Scientist: How does a small helical binder grip a surface of strands and loops, where exposed nonpolar side chains lie among charged ones? The target is an acetyl-CoA sensor PanZ family protein from Oceanobacter: MPVKLEHIRQPDAADWQDIAKIQQDAGTEILLPEALESALQQGHWLVAARFNDRLVGVILCSQNGDMVTLEYAAVRSITQRRGVMHQTITLLQQWADREQVSLLITQLPAELAAAAQRRDFRETAAGWCRDSNNLSSDSRILKS

The starting minibinder is: NLPPDYDKMSKKEKRQYRKKMIRKLFEKAVEEVIEKVKSKYSPEKVRKLLEKAKGNEELLGMVLFNQGKSPEQIKQLMVNSMIKYVNQ

Colleague: The structures and outcomes here are all computed predictions, not measurements. The binder's second helix lays Leu59, Leu60, Met62, Val63 and Asn66 against the target's strands and adjoining loops. From its first helix, Arg15 and Arg18 form salt bridges with the target's Asp66.

Scientist: What does N56S/L59H do?

Colleague: It comes out behind in the prediction, with no reliable placement on the target. In the second helix, Asn56 only grazes the target, while Leu59 rests on the target's Thr124, Cys129 and Asp131. A polar histidine ring may fit there poorly, though the mutations aren't separated.

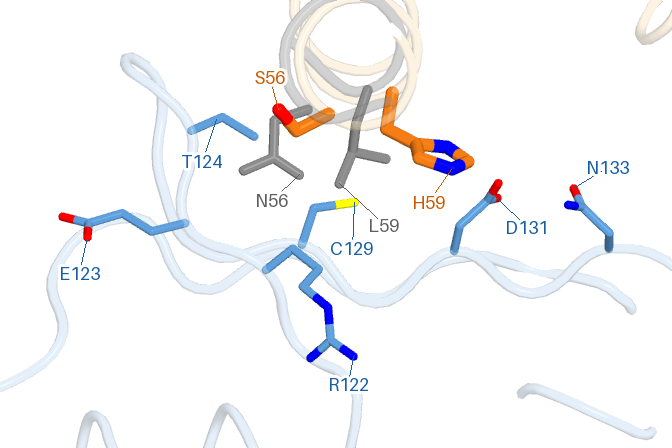
N56S/L59H overlaid on the earlier pose near the target's Arg122, Thr124 and Cys129, with old side chains gray, new ones orange and target residues blue. Throughout, dashed lines are the polar contacts of just the one model drawn; the text counts only contacts that most of the models share.

Scientist: And N66M, further along that helix?

Colleague: Predicted binding is weaker, and the pose becomes uncertain. Binder Asn66 makes a backbone hydrogen bond to the target's Asn64 and touches the target's Met67. Methionine lacks a polar tip, which may matter beside this polar loop.

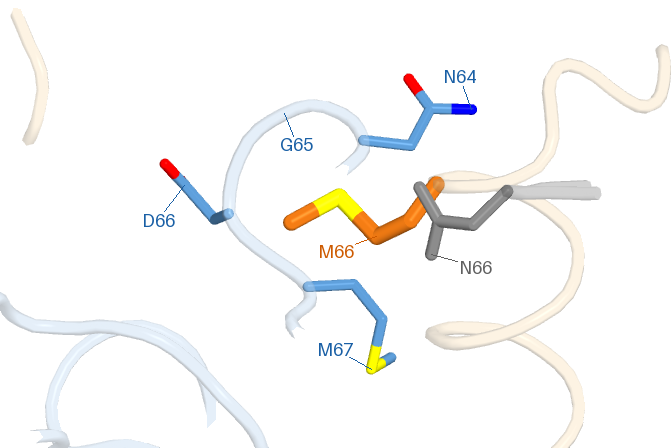
N66M beside the target's Asn64, Asp66 and Met67.

Scientist: What about L49K/N66Q?

Colleague: Predicted affinity increases, making this the current lead. Binder Gln66, a longer amide, gives up the Asn64 bond and lies against the target's Asp66 and Met67. Binder Gln67 also reaches Met67 and Leu59 reaches the target's Arg122, while Arg15 loses its salt bridge and Val63 leaves the target's Ala126. Position 49, in the same helix, has no lasting contact either way, but its contribution can't be excluded.

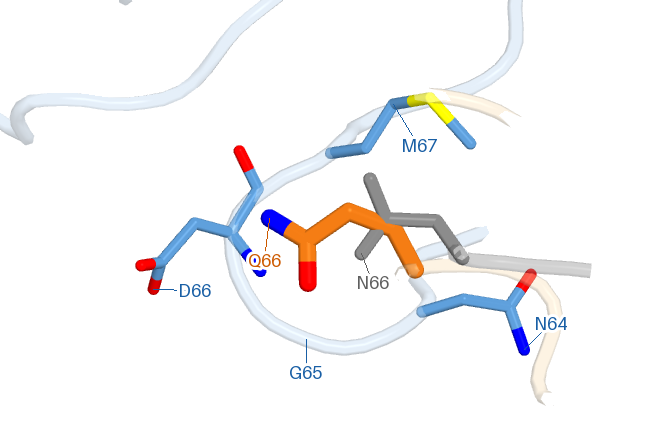
N66Q with the target's Asn64, Asp66 and Met67.

Scientist: How does S39D/Q66E fare?

Colleague: It is a better predicted binder, and both mutations stay. Binder Glu66 keeps the packing and hydrogen-bonds to the backbone of the target's Asp66, despite their like charges. Binder Lys11 gains a bond to the target's Gln100 backbone, and Gln67 loses its contact. The new bonds may outweigh the repulsion, though position 39, off the interface in the first helix, changes too.

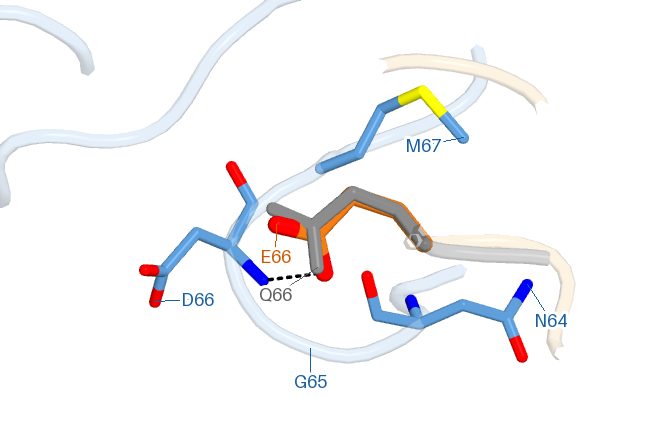
Q66E near the target's Asp66 and Met67.

Scientist: And K19M/E66Q?

Colleague: This comes out ahead in the prediction and becomes the current lead. In the first helix, Lys19 only brushes the target, whereas nonpolar Met19 settles on the target's Leu135. Arg15 now pairs with the target's Asp131. Restoring Gln66 removes the charge conflict, although the preceding candidate's new hydrogen bonds disappear. Either mutation could be responsible.

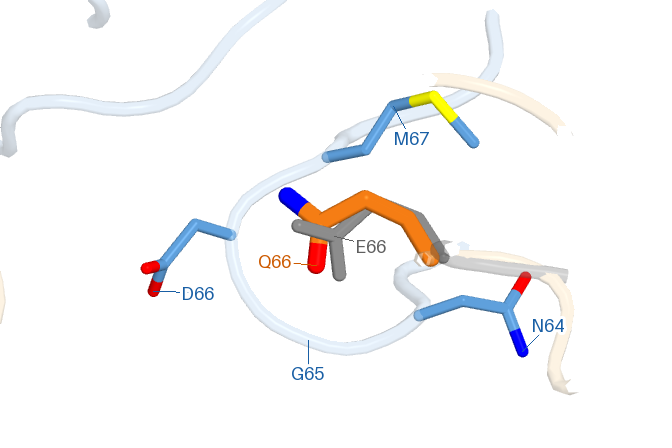
E66Q near the target's Asp66 and Met67, with the old binder overlaid on the new pose.

Scientist: What happens with L60T/S81W?

Colleague: Predicted affinity decreases sharply, and no dependable pose emerges. Binder Leu60 covers the target's Thr124, Ala125 and Ala126, while Ser81, in the third helix, skims Ala125. Threonine may cover too little, or tryptophan may crowd the loop.

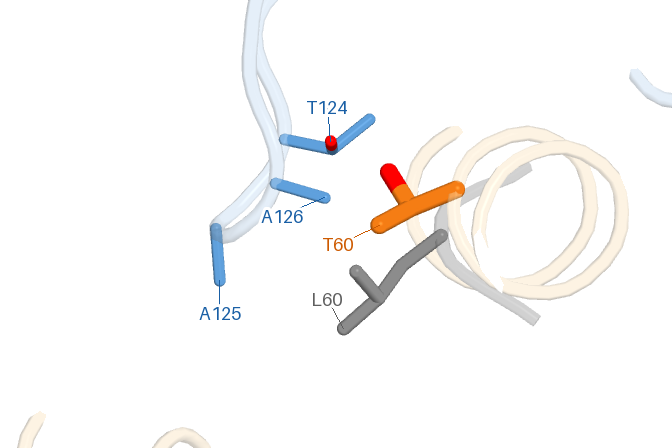
L60T overlaid on the earlier pose by the target's Thr124, Ala125 and Ala126.

Scientist: And L60Y/V63L?

Colleague: It is a much poorer predicted binder, without a settled position. Binder Val63 nestles against the target's Met67, Leu104 and Cys129, and Leu60 covers the neighboring loop. Both replacements are larger, so crowding is plausible, though neither can be blamed alone.

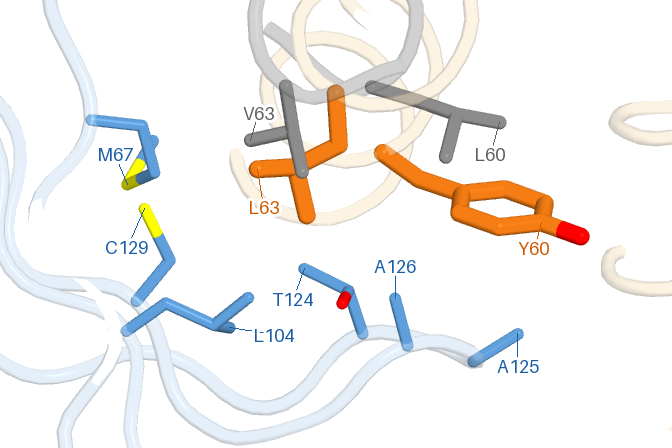
L60Y/V63L near the target's Met67, Leu104, Ala126 and Cys129.

Scientist: What does S70T do?

Colleague: The candidate falls behind in the prediction. Neither serine nor threonine at this binder loop position holds a contact with the target. Binder Met19 loses its packing on the target's Leu135, but the contacts don't show why.

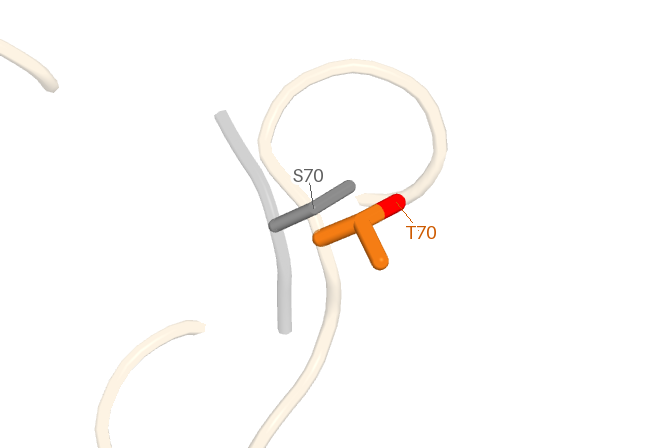
S70T, with no target residue close enough to be drawn.

Scientist: How about R15N, in the first helix?

Colleague: Predicted binding weakens. Binder Arg15 pairs with the target's Asp131 and leans on Leu135, while Asn15 only grazes the target's Asn133 and Asn134. The short, neutral side chain probably lacks both the reach and the charge, and Lys11 regaining its bond to the target's Gln100 doesn't make up for it.

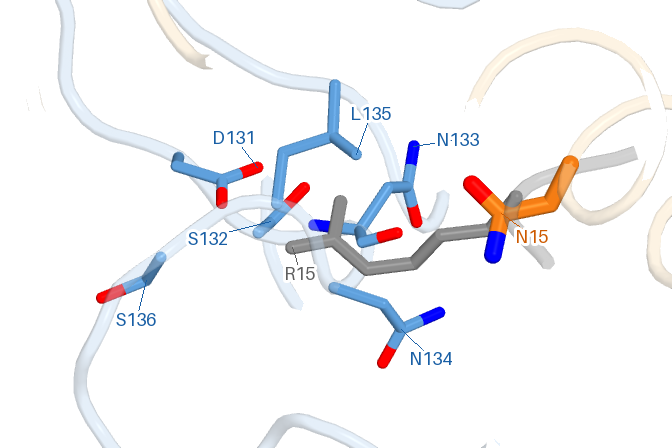
R15N beside the target's loop from Asp131 to Ser136.

Scientist: And L59K?

Colleague: This comes out far behind in the prediction, with its placement unresolved. Binder Leu59 sits on the target's Arg122, Thr124 and Cys129. Lysine would probably bring a positive charge into a sheltered patch, next to a positive arginine.

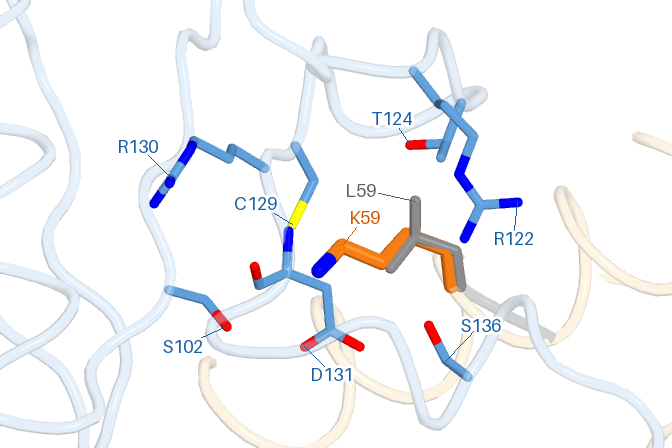
L59K overlaid on the earlier pose near the target's Arg122, Thr124 and Cys129.

Scientist: What about E27P?

Colleague: Predicted affinity increases, and the current lead takes on Pro27. This first-helix position has no persistent target contact before or after, and binder Arg15 and Met19 both lose their packing on the target's Leu135. Proline usually disrupts a helix and might reshape this one, but the contacts don't explain the gain.

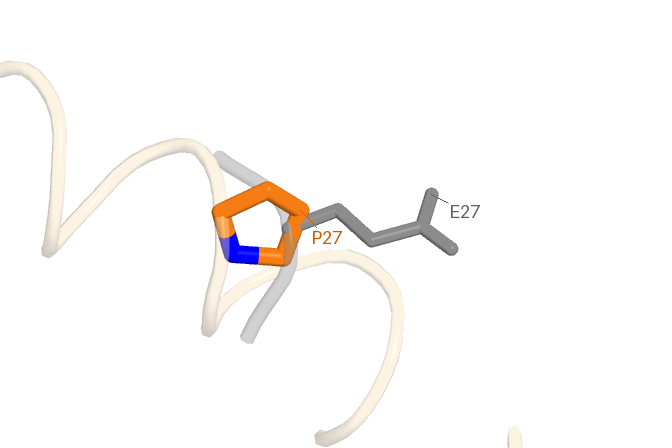
E27P, with no target residue near enough to show.

Scientist: How does K12Q/V63W turn out?

Colleague: Predicted binding is much weaker, with no trustworthy pose. Binder Lys12, in the first helix, hardly reaches the target's Gln100, whereas Val63 fits against the target's Met67, Leu104 and Cys129. Tryptophan's bulk seems the likelier problem, though it isn't isolated.

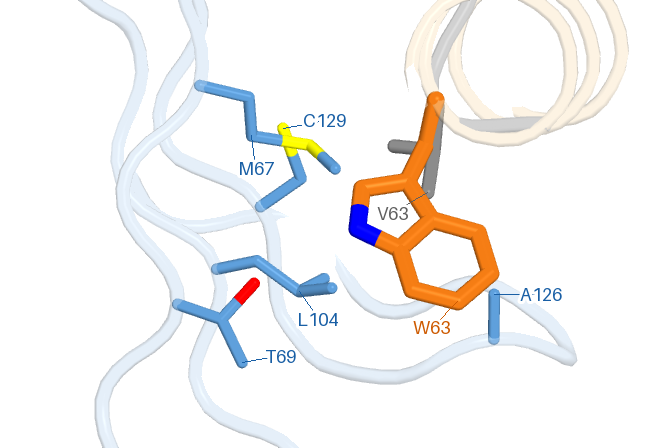
V63W overlaid on the earlier pose by the target's Met67, Leu104 and Cys129.

Scientist: And L59K on the current lead, with Pro27 present?

Colleague: Predicted affinity again drops steeply, and the pose is uncertain. Here binder Leu59 touches the target's Asp131 as well as Arg122, Thr124 and Cys129. Even a nearby acid apparently doesn't make lysine a substitute for leucine's branched, nonpolar surface.

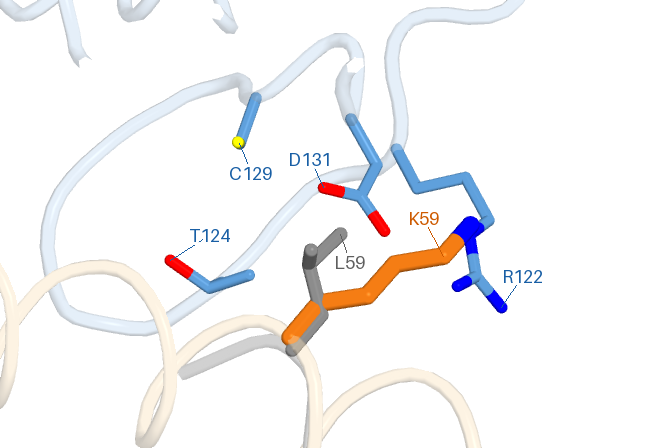
L59K overlaid on the earlier pose near the target's Arg122, Thr124, Cys129 and Asp131.

Scientist: What about K12L/L59K?

Colleague: That is a far poorer predicted binder, also lacking a clear placement. Leucine replaces the binder's peripheral Lys12, and lysine replaces the well-packed Leu59. L59K alone does similar damage, so this says little about position 12.

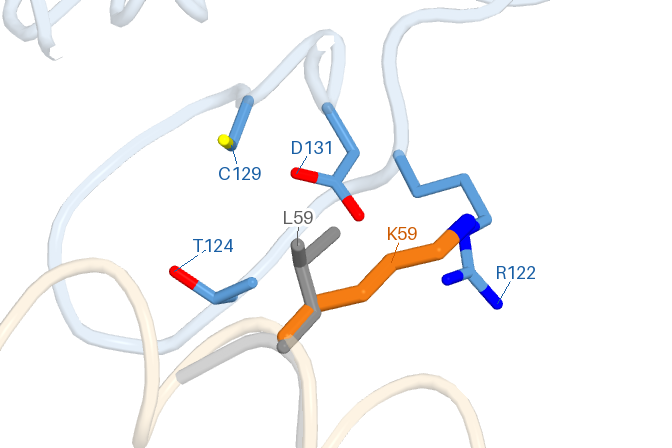
L59K from this pair, overlaid on the earlier pose by the target's Arg122, Thr124, Cys129 and Asp131.

Scientist: And R15E/L60M?

Colleague: It lands far behind in the prediction, with no convincing pose. Binder Arg15 has a salt bridge to the target's Asp131 and a hydrogen bond to Ser132, so glutamate would presumably turn attraction into repulsion. Flexible methionine may also cover the target's Thr124 to Ala126 less snugly than Leu60. Their shares are unknown.

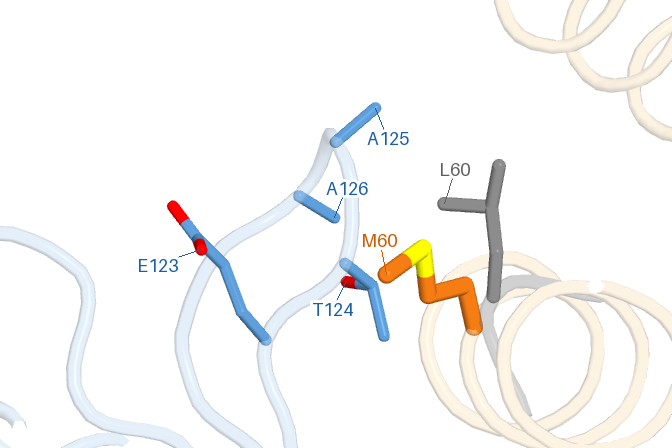
L60M overlaid on the earlier pose by the target's Thr124, Ala125 and Ala126.

Scientist: What does K11L/K12Q do?

Colleague: Predicted affinity decreases greatly. Binder Lys11, in the first helix, lies along the target's Asp66 and Gln100 and hydrogen-bonds to the Glu99 backbone. Leu11 merely brushes Asp66, Gln12 loses its predecessor's faint contact, and binder Gln66 rearranges its hydrogen bonds. Losing Lys11's reach and polar tip probably matters most, though the pair also removes positive charge near an acidic patch.

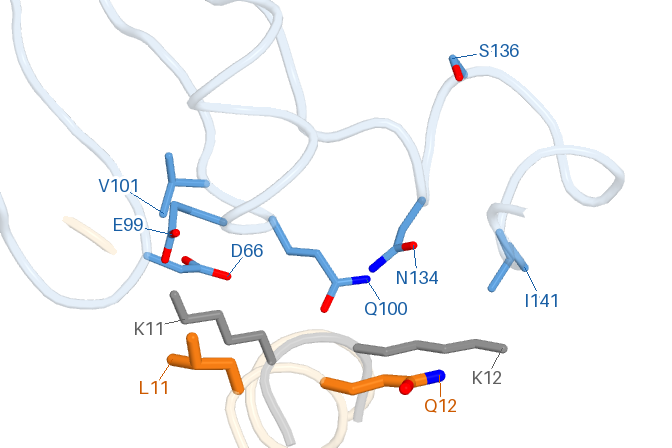
K11L/K12Q near the target's Asp66, Glu99 and Gln100.

Scientist: And G55K?

Colleague: Predicted binding is stronger, so Lys55 is kept. Like glycine, it only skims the target's Arg122, but neighboring binder Asn56 now packs against that arginine. Lysine favors a helix more than glycine does, so it may steady this part of the second helix.

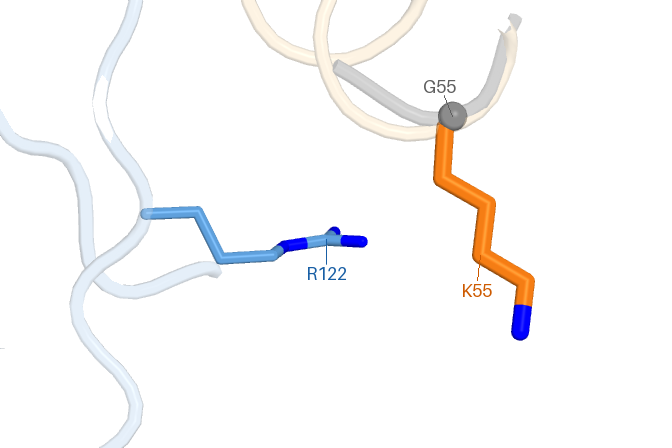
G55K beside the target's Arg122.

Scientist: Which design is best overall?

Colleague: The one carrying K19M/E27P/S39D/L49K/G55K/N66Q. It is a far better predicted binder than the start, with a confidently modelled interface: NLPPDYDKMSKKEKRQYRMKMIRKLFPKAVEEVIEKVKDKYSPEKVRKKLEKAKKNEELLGMVLFQQGKSPEQIKQLMVNSMIKYVNQ

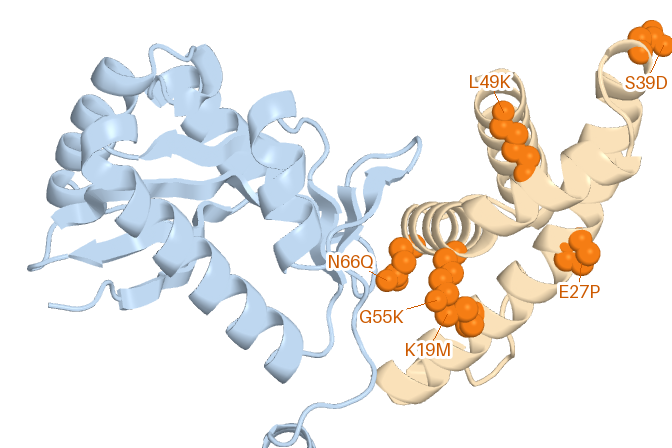
The whole final complex, with the target pale blue, the binder pale orange and side chains that differ from the start as orange spheres.

Scientist: So what does this target want from a binder?

Colleague: The predictions favor a nonpolar center of modest size: binder Leu59 on the target's Arg122, Thr124 and Cys129, Leu60 over Thr124 to Ala126, and Val63 against Met67, Leu104 and Cys129. They disfavor lysine at 59. Substitutions at 60 and larger residues at 63 also fare poorly, although those appear only in pairs.

Around that center, they favor long, positive side chains on the binder's first helix: Lys11 toward the target's Glu99 backbone, Arg15 toward Asp131 and Arg18 toward Asp66, though Arg18 is never varied. Neutral or acidic replacements at 11 and 15 appear best avoided. Binder position 66 suits a long polar side chain, glutamine or glutamate, over methionine beside the target's Asp66 and Met67. Binder Asn56 and Gln67 fill out the edges, and next to Asn56 the predictions prefer helix-friendly Lys55 to glycine.